# Designing a minibinder against PilT from Comamonadaceae

A glutamine at the end of a short helix sat at the centre of this site, with a tyrosine, another glutamine and two tryptophans from the starting binder gathered around it. The target was the Comamonadaceae protein annotated as twitching motility protein PilT, possibly a single domain of it, and the binder was a 74-residue, three-helix miniprotein.

Target sequence: MPGNRYLLDTNALVALLQGNPELAKLTQQAHWLGVSVINVLEFSSFDGLGDQDRYLLSQLVARITVVDVAYGNNELMTNIIALRQTRALKLPDAIVMASAALYQATVLTNDTQLLNLGKADSGYRTCGFSVVE

Starting binder: QDELLDLSEEYYREVMAVADDDDDDDDAGRSEAERQWLRWKRRVLRLAGGDAAAADALIRALFQLPLLFIDQLQ

All structures and effects on binding described here were computed, and none was measured. Each mutant carried one binder substitution and was compared with the parent sequence, meaning the best design up to that point.

## 1. Y12E

When introduced into this binder, Y12E greatly impaired predicted binding. Y12, on helix 1, had lain across target Q18, G19, N20, P21 and V132, whereas glutamate held no steady contact. Packing of binder K41 on target D53 and binder F63 on target L60 also disappeared. A short, charged side chain was probably a poor replacement for a broad ring on this uncharged patch.

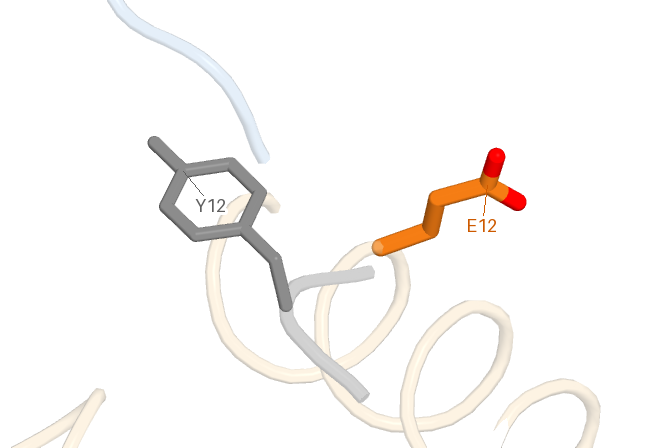
Y12E with the old binder laid onto the new pose, the old side chain gray and the new one orange; target residues, blue in the close-ups, are too distant to be drawn here. Only one of the repeated predictions is pictured each time, with dashes for its possible hydrogen bonds; the text goes by what most predictions agree on, which may be fewer bonds.

## 2. S31E

Where S31E was made, the modelled affinity slipped. This loop serine had only brushed target E42 and F46, and glutamate found no stable partner. Placing another negative charge near E42 may have been the problem. The parent sequence kept its serine.

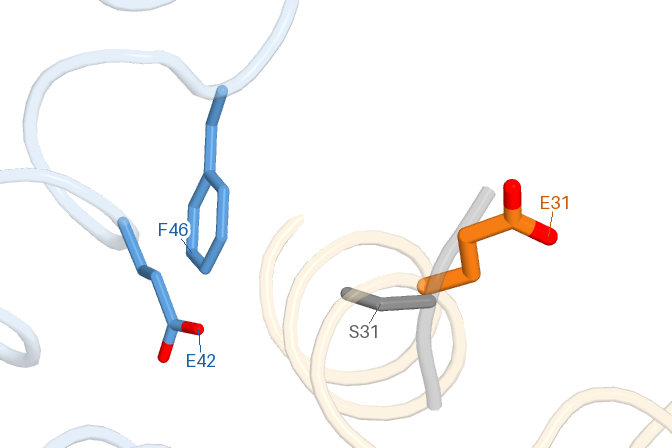
S31E with target E42 and F46.

## 3. E9N

E9N left predicted affinity about where it was. Both side chains packed from helix 1 against target P21, so the charge seemed unnecessary. Nearby, binder Y12 traded its contact with target V132 for a hydrogen bond to the V131 backbone, and binder K41 stopped packing on target D53. The substitution was not kept.

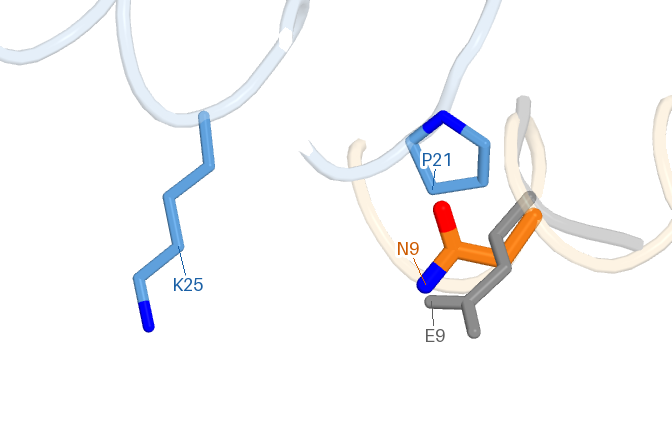
E9N with target P21 and K25.

## 4. E34K

The computed effect of E34K was unfavorable for binding. E34, on helix 2, had packed on target F46 and hydrogen-bonded to the backbone of D47, despite sitting close to that residue's negative charge. Lysine kept the F46 contact and formed a salt bridge with D47, but lost the backbone bond. That bond was apparently worth more than the charge pairing.

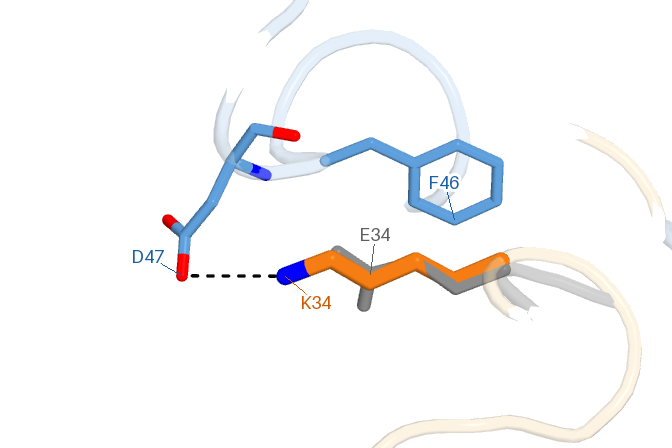
E34K with target F46 and D47.

## 5. R30N

Here R30N kept predicted binding steady. The loop arginine had formed a salt bridge with target D47, which asparagine only grazed. Salt bridges open to water often contribute little, because both charges are already well solvated, and that may have applied here. The parent sequence was unchanged.

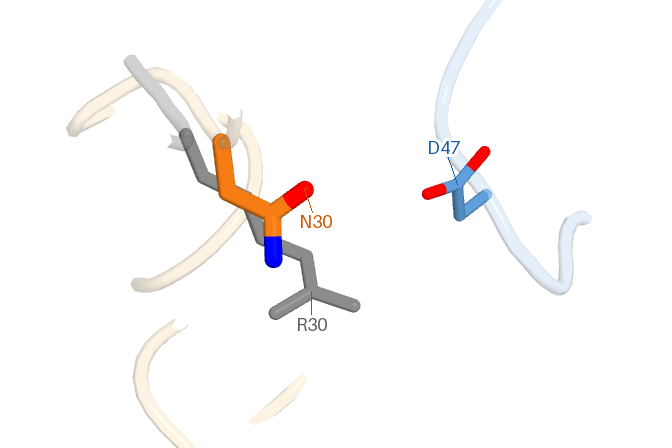
R30N with target D47.

## 6. P66I

For modelled binding to the target, P66I was beneficial. The proline in helix 3 had made only glancing contact with target G19 and A24, while isoleucine packed against L16. It plausibly helped both by adding hydrophobic contact and by restoring a backbone NH to the helix.

The surrounding interface shifted too. Binder L5 reached target Q28, L62 packed on target Q18, and the A33 backbone hydrogen-bonded to target N11. Binder Q36 lost its packing on target V14 and its side-chain bond to Q18, and binder W37 came off Q18. This mutant became the parent sequence.

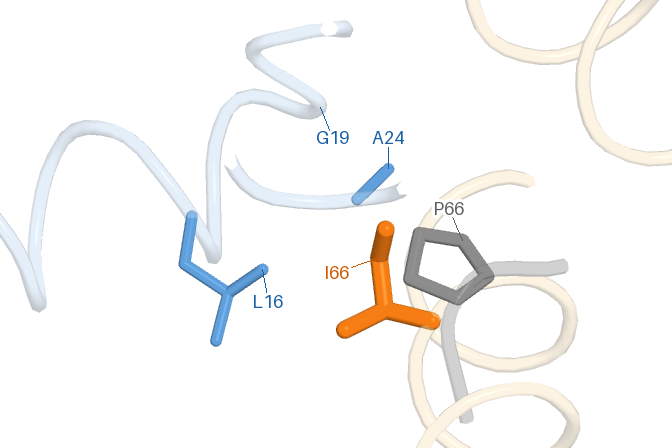
P66I with target L16, G19 and A24.

## 7. E34K

When introduced into the binder carrying I66, E34K severely impaired predicted binding. Lysine again exchanged the hydrogen bond to the target D47 backbone for a salt bridge, and this time binder R30 lost its own bridge to D47. New packing of binder W37 on target Q18 and binder K41 on target D53 did not compensate. Losing the backbone bond remained the likeliest cause.

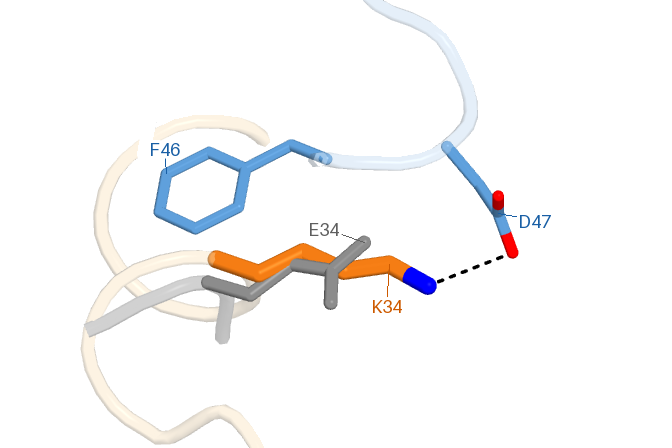
E34K in the I66 background, with target F46 and D47.

## 8. L62I

With L62I, the computed affinity climbed. Leucine on helix 3 had packed against target Q18 and G19, yet isoleucine only skimmed L17, Q18 and G19, so its own contacts did not explain the gain. Binder W37 did return to target Q18, and I66 added contact with target G19. The differently branched side chain may have let these neighbours settle better. I62 joined I66 in the parent sequence.

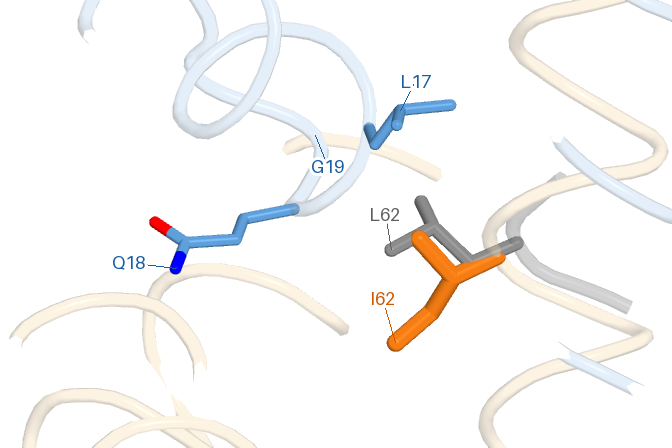
L62I with target L17, Q18 and G19.

## 9. F69L

Predicted affinity was maintained with F69L. Either residue packed from helix 3 on target A24, suggesting that this small methyl group needed no aromatic partner. Binder I70 gained contact with target T27 while W37 lost target Q18. The parent sequence retained F69.

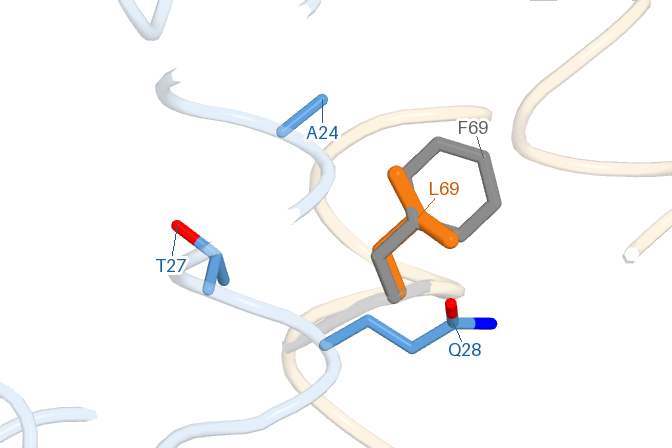
F69L with target A24, T27 and Q28.

## 10. I62T

The modelled effect of I62T was strongly unfavorable. Threonine made the same faint contacts with target L17, Q18 and G19 as isoleucine, so these offered no explanation. Both residues are beta-branched, but threonine is smaller and carries a hydroxyl. The position may have needed hydrophobic bulk, perhaps to support the binder's own helices.

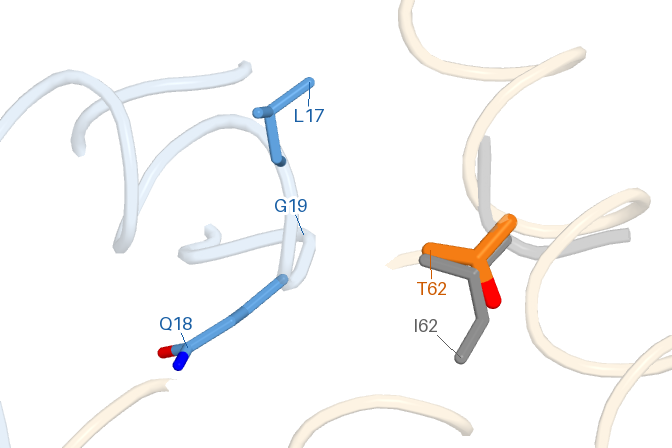
I62T with target L17, Q18 and G19.

## 11. R30D

Here R30D held computed binding roughly level. Aspartate gave up the salt bridge to target D47 and made no lasting contact of its own. The binder also lost W37 packing on target L49 and the R60 hydrogen bond to target Q52. Since positive, neutral and negative residues all performed similarly, position 30 seemed to contribute little. Arginine stayed.

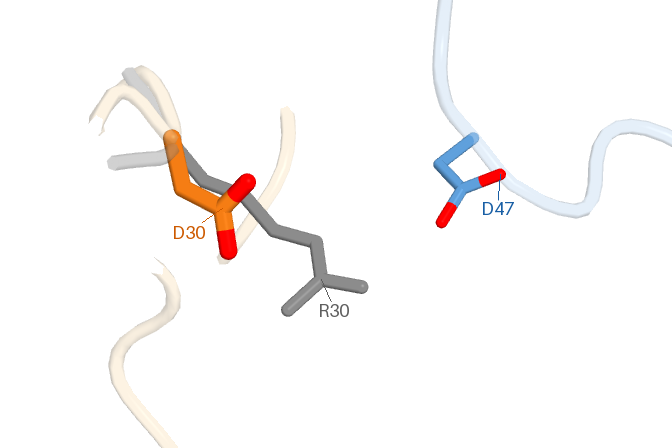
R30D with target D47.

## 12. Y12M

For predicted binding, Y12M was highly detrimental. Methionine still reached target Q18, G19, N20 and P21, but not V132, and binder L5 came away from target Q28. Binder S8 gained a hydrogen bond to the target G19 backbone, and Q36 recovered its contacts with target V14 and Q18, without rescuing the mutant. As E9N had shed the V132 contact harmlessly, the larger loss was probably tyrosine's flat, rigid ring, and possibly its hydroxyl.

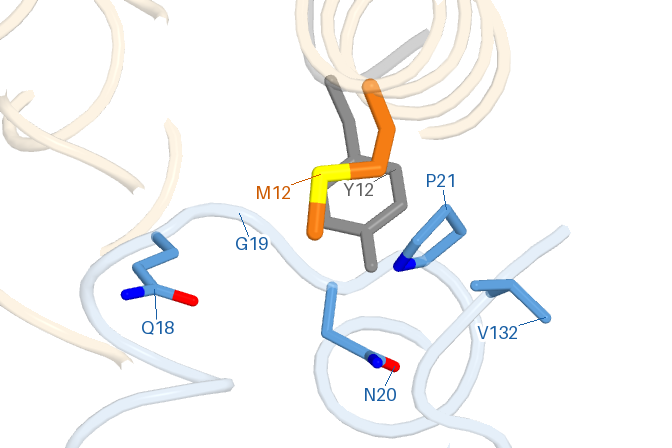
Y12M with target Q18, G19, N20, P21 and V132.

## 13. A33L

When introduced into helix 2, A33L impaired modelled binding. Alanine had sat against target T10 and N11, with its backbone hydrogen-bonded to N11. Leucine extended the packing to V14 and F46, but that bond vanished, as did the one from the binder Q36 backbone to target Q18. The extra bulk likely held the helix too far from its polar partners.

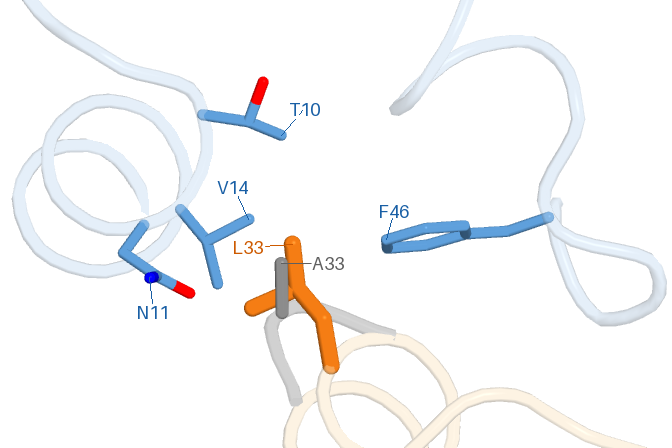
A33L with target T10, N11, V14 and F46.

## 14. Q36S

Where Q36S was made, the expected affinity rose. In the parent sequence, this helix 2 glutamine had bonded to target Q18 only through its backbone. Serine kept that bond and added one from its side chain, perhaps because a short hydroxyl was well placed and had little flexibility to give up. Binder I70 also gained target T27, while R60 stopped packing on target Q52. S36 was carried forward with I62 and I66.

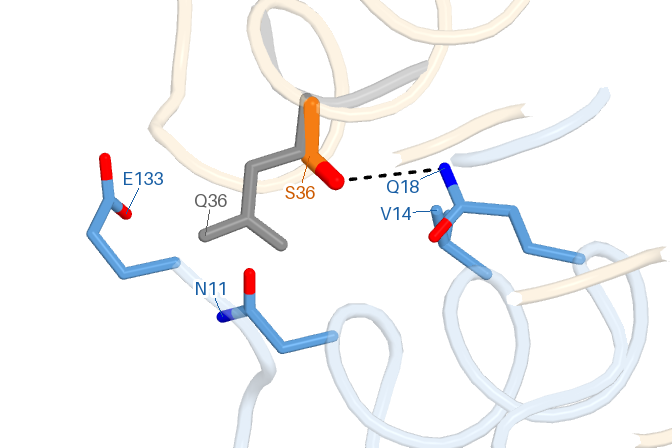
Q36S with target N11, V14, Q18 and E133.

## 15. A33S

A33S made no appreciable difference to predicted affinity. Serine preserved both the packing on target T10 and N11 and the backbone hydrogen bond to N11. Together with the leucine mutant, this suggested that small size mattered more than polarity here. Alanine remained in the parent sequence.

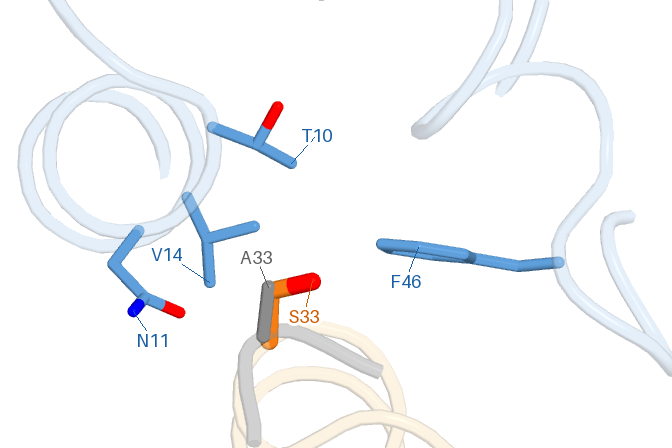
A33S with target T10, N11, V14 and F46.

## 16. I62K

I62K came out as unfavorable for computed binding. Lysine packed on target G19 in place of isoleucine's light contacts with L17, Q18 and G19. Binder L73 picked up target H31, and I70 lost target T27. A charge seemed ill suited to this position, although lysine's long aliphatic stem may explain why the penalty was smaller than with threonine.

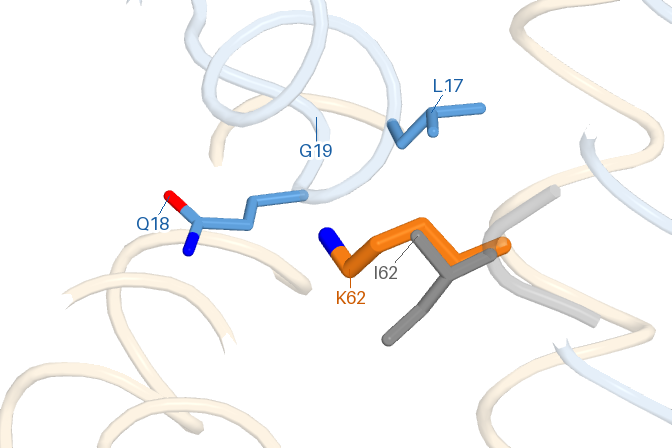
I62K with target L17, Q18 and G19.

## 17. E34R

Here E34R lowered predicted binding. Like lysine, arginine packed on target F46 and paired with D47 but lacked glutamate's hydrogen bond to the D47 backbone. Binder R60 also lost its bond to target Q52, while K41 and F63 gained packing on target D53 and Q59, respectively. A carboxylate can accept a hydrogen bond from a backbone NH, which neither basic side chain can do, and this could account for both results.

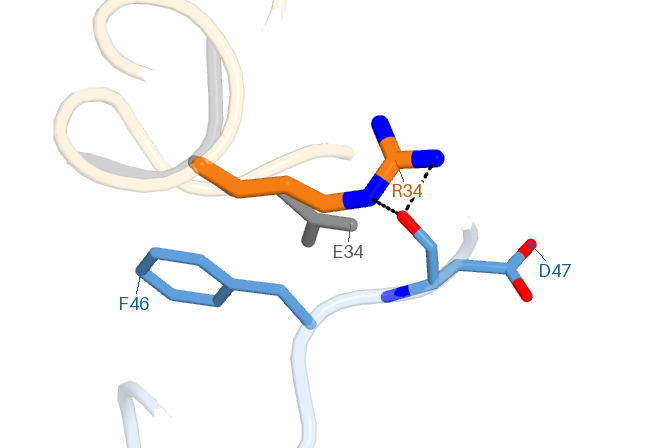
E34R with target F46 and D47.

## 18. Y12S

For modelled binding, Y12S was very detrimental. Of the patch that tyrosine had covered, serine reached only target P21. Binder I70 also lost target T27, and new contacts from binder S8 to the target G19 backbone and from F63 to target Q59 did not make up the difference. A hydroxyl without the ring was evidently insufficient.

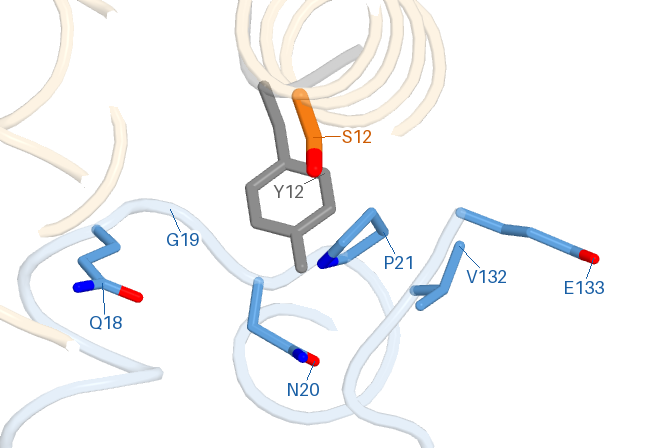
Y12S with target Q18, G19, N20, P21, V132 and E133.

## What the predictions favor for this target

The best design was mutant 14, combining P66I, L62I and Q36S. Its predicted binding was far better than that of the starting binder, and its interface was modelled with confidence.

Final binder: QDELLDLSEEYYREVMAVADDDDDDDDAGRSEAERSWLRWKRRVLRLAGGDAAAADALIRAIFQLILLFIDQLQ

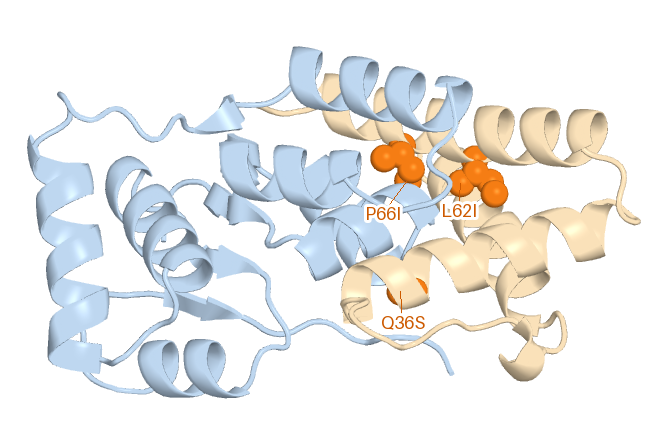
The final complex, with the target pale blue, the binder pale orange and the side chains that differ from the start as orange spheres.

The predictions favored tyrosine at binder position 12, spread over the target's Q18 to P21 stretch and V132. On helix 2, they favored a small residue at 33 against target T10 and N11, glutamate at 34 to bond with the D47 backbone, and serine at 36 to bond with Q18. On helix 3, isoleucine did best at both 62 and 66, the latter packing on target L16 and G19.

Binder W37 lay across target V14, L17, Q18, F43, F46, L49 and D53, while F63 covered target L17, L56 and L60. Binder K41 and D71 formed salt bridges with target D53 and R63, respectively. These binder positions were never varied, so their importance was only inferred from the model. Positions 9, 30 and 69 tolerated the substitutions tried.

The predictions argued against replacing the ring at 12, adding glutamate at 31 or bulk at 33, placing a polar or charged residue at 62, and leaving proline at 66. They also disfavored a basic residue at 34, where a new salt bridge to target D47 came at the cost of a backbone hydrogen bond.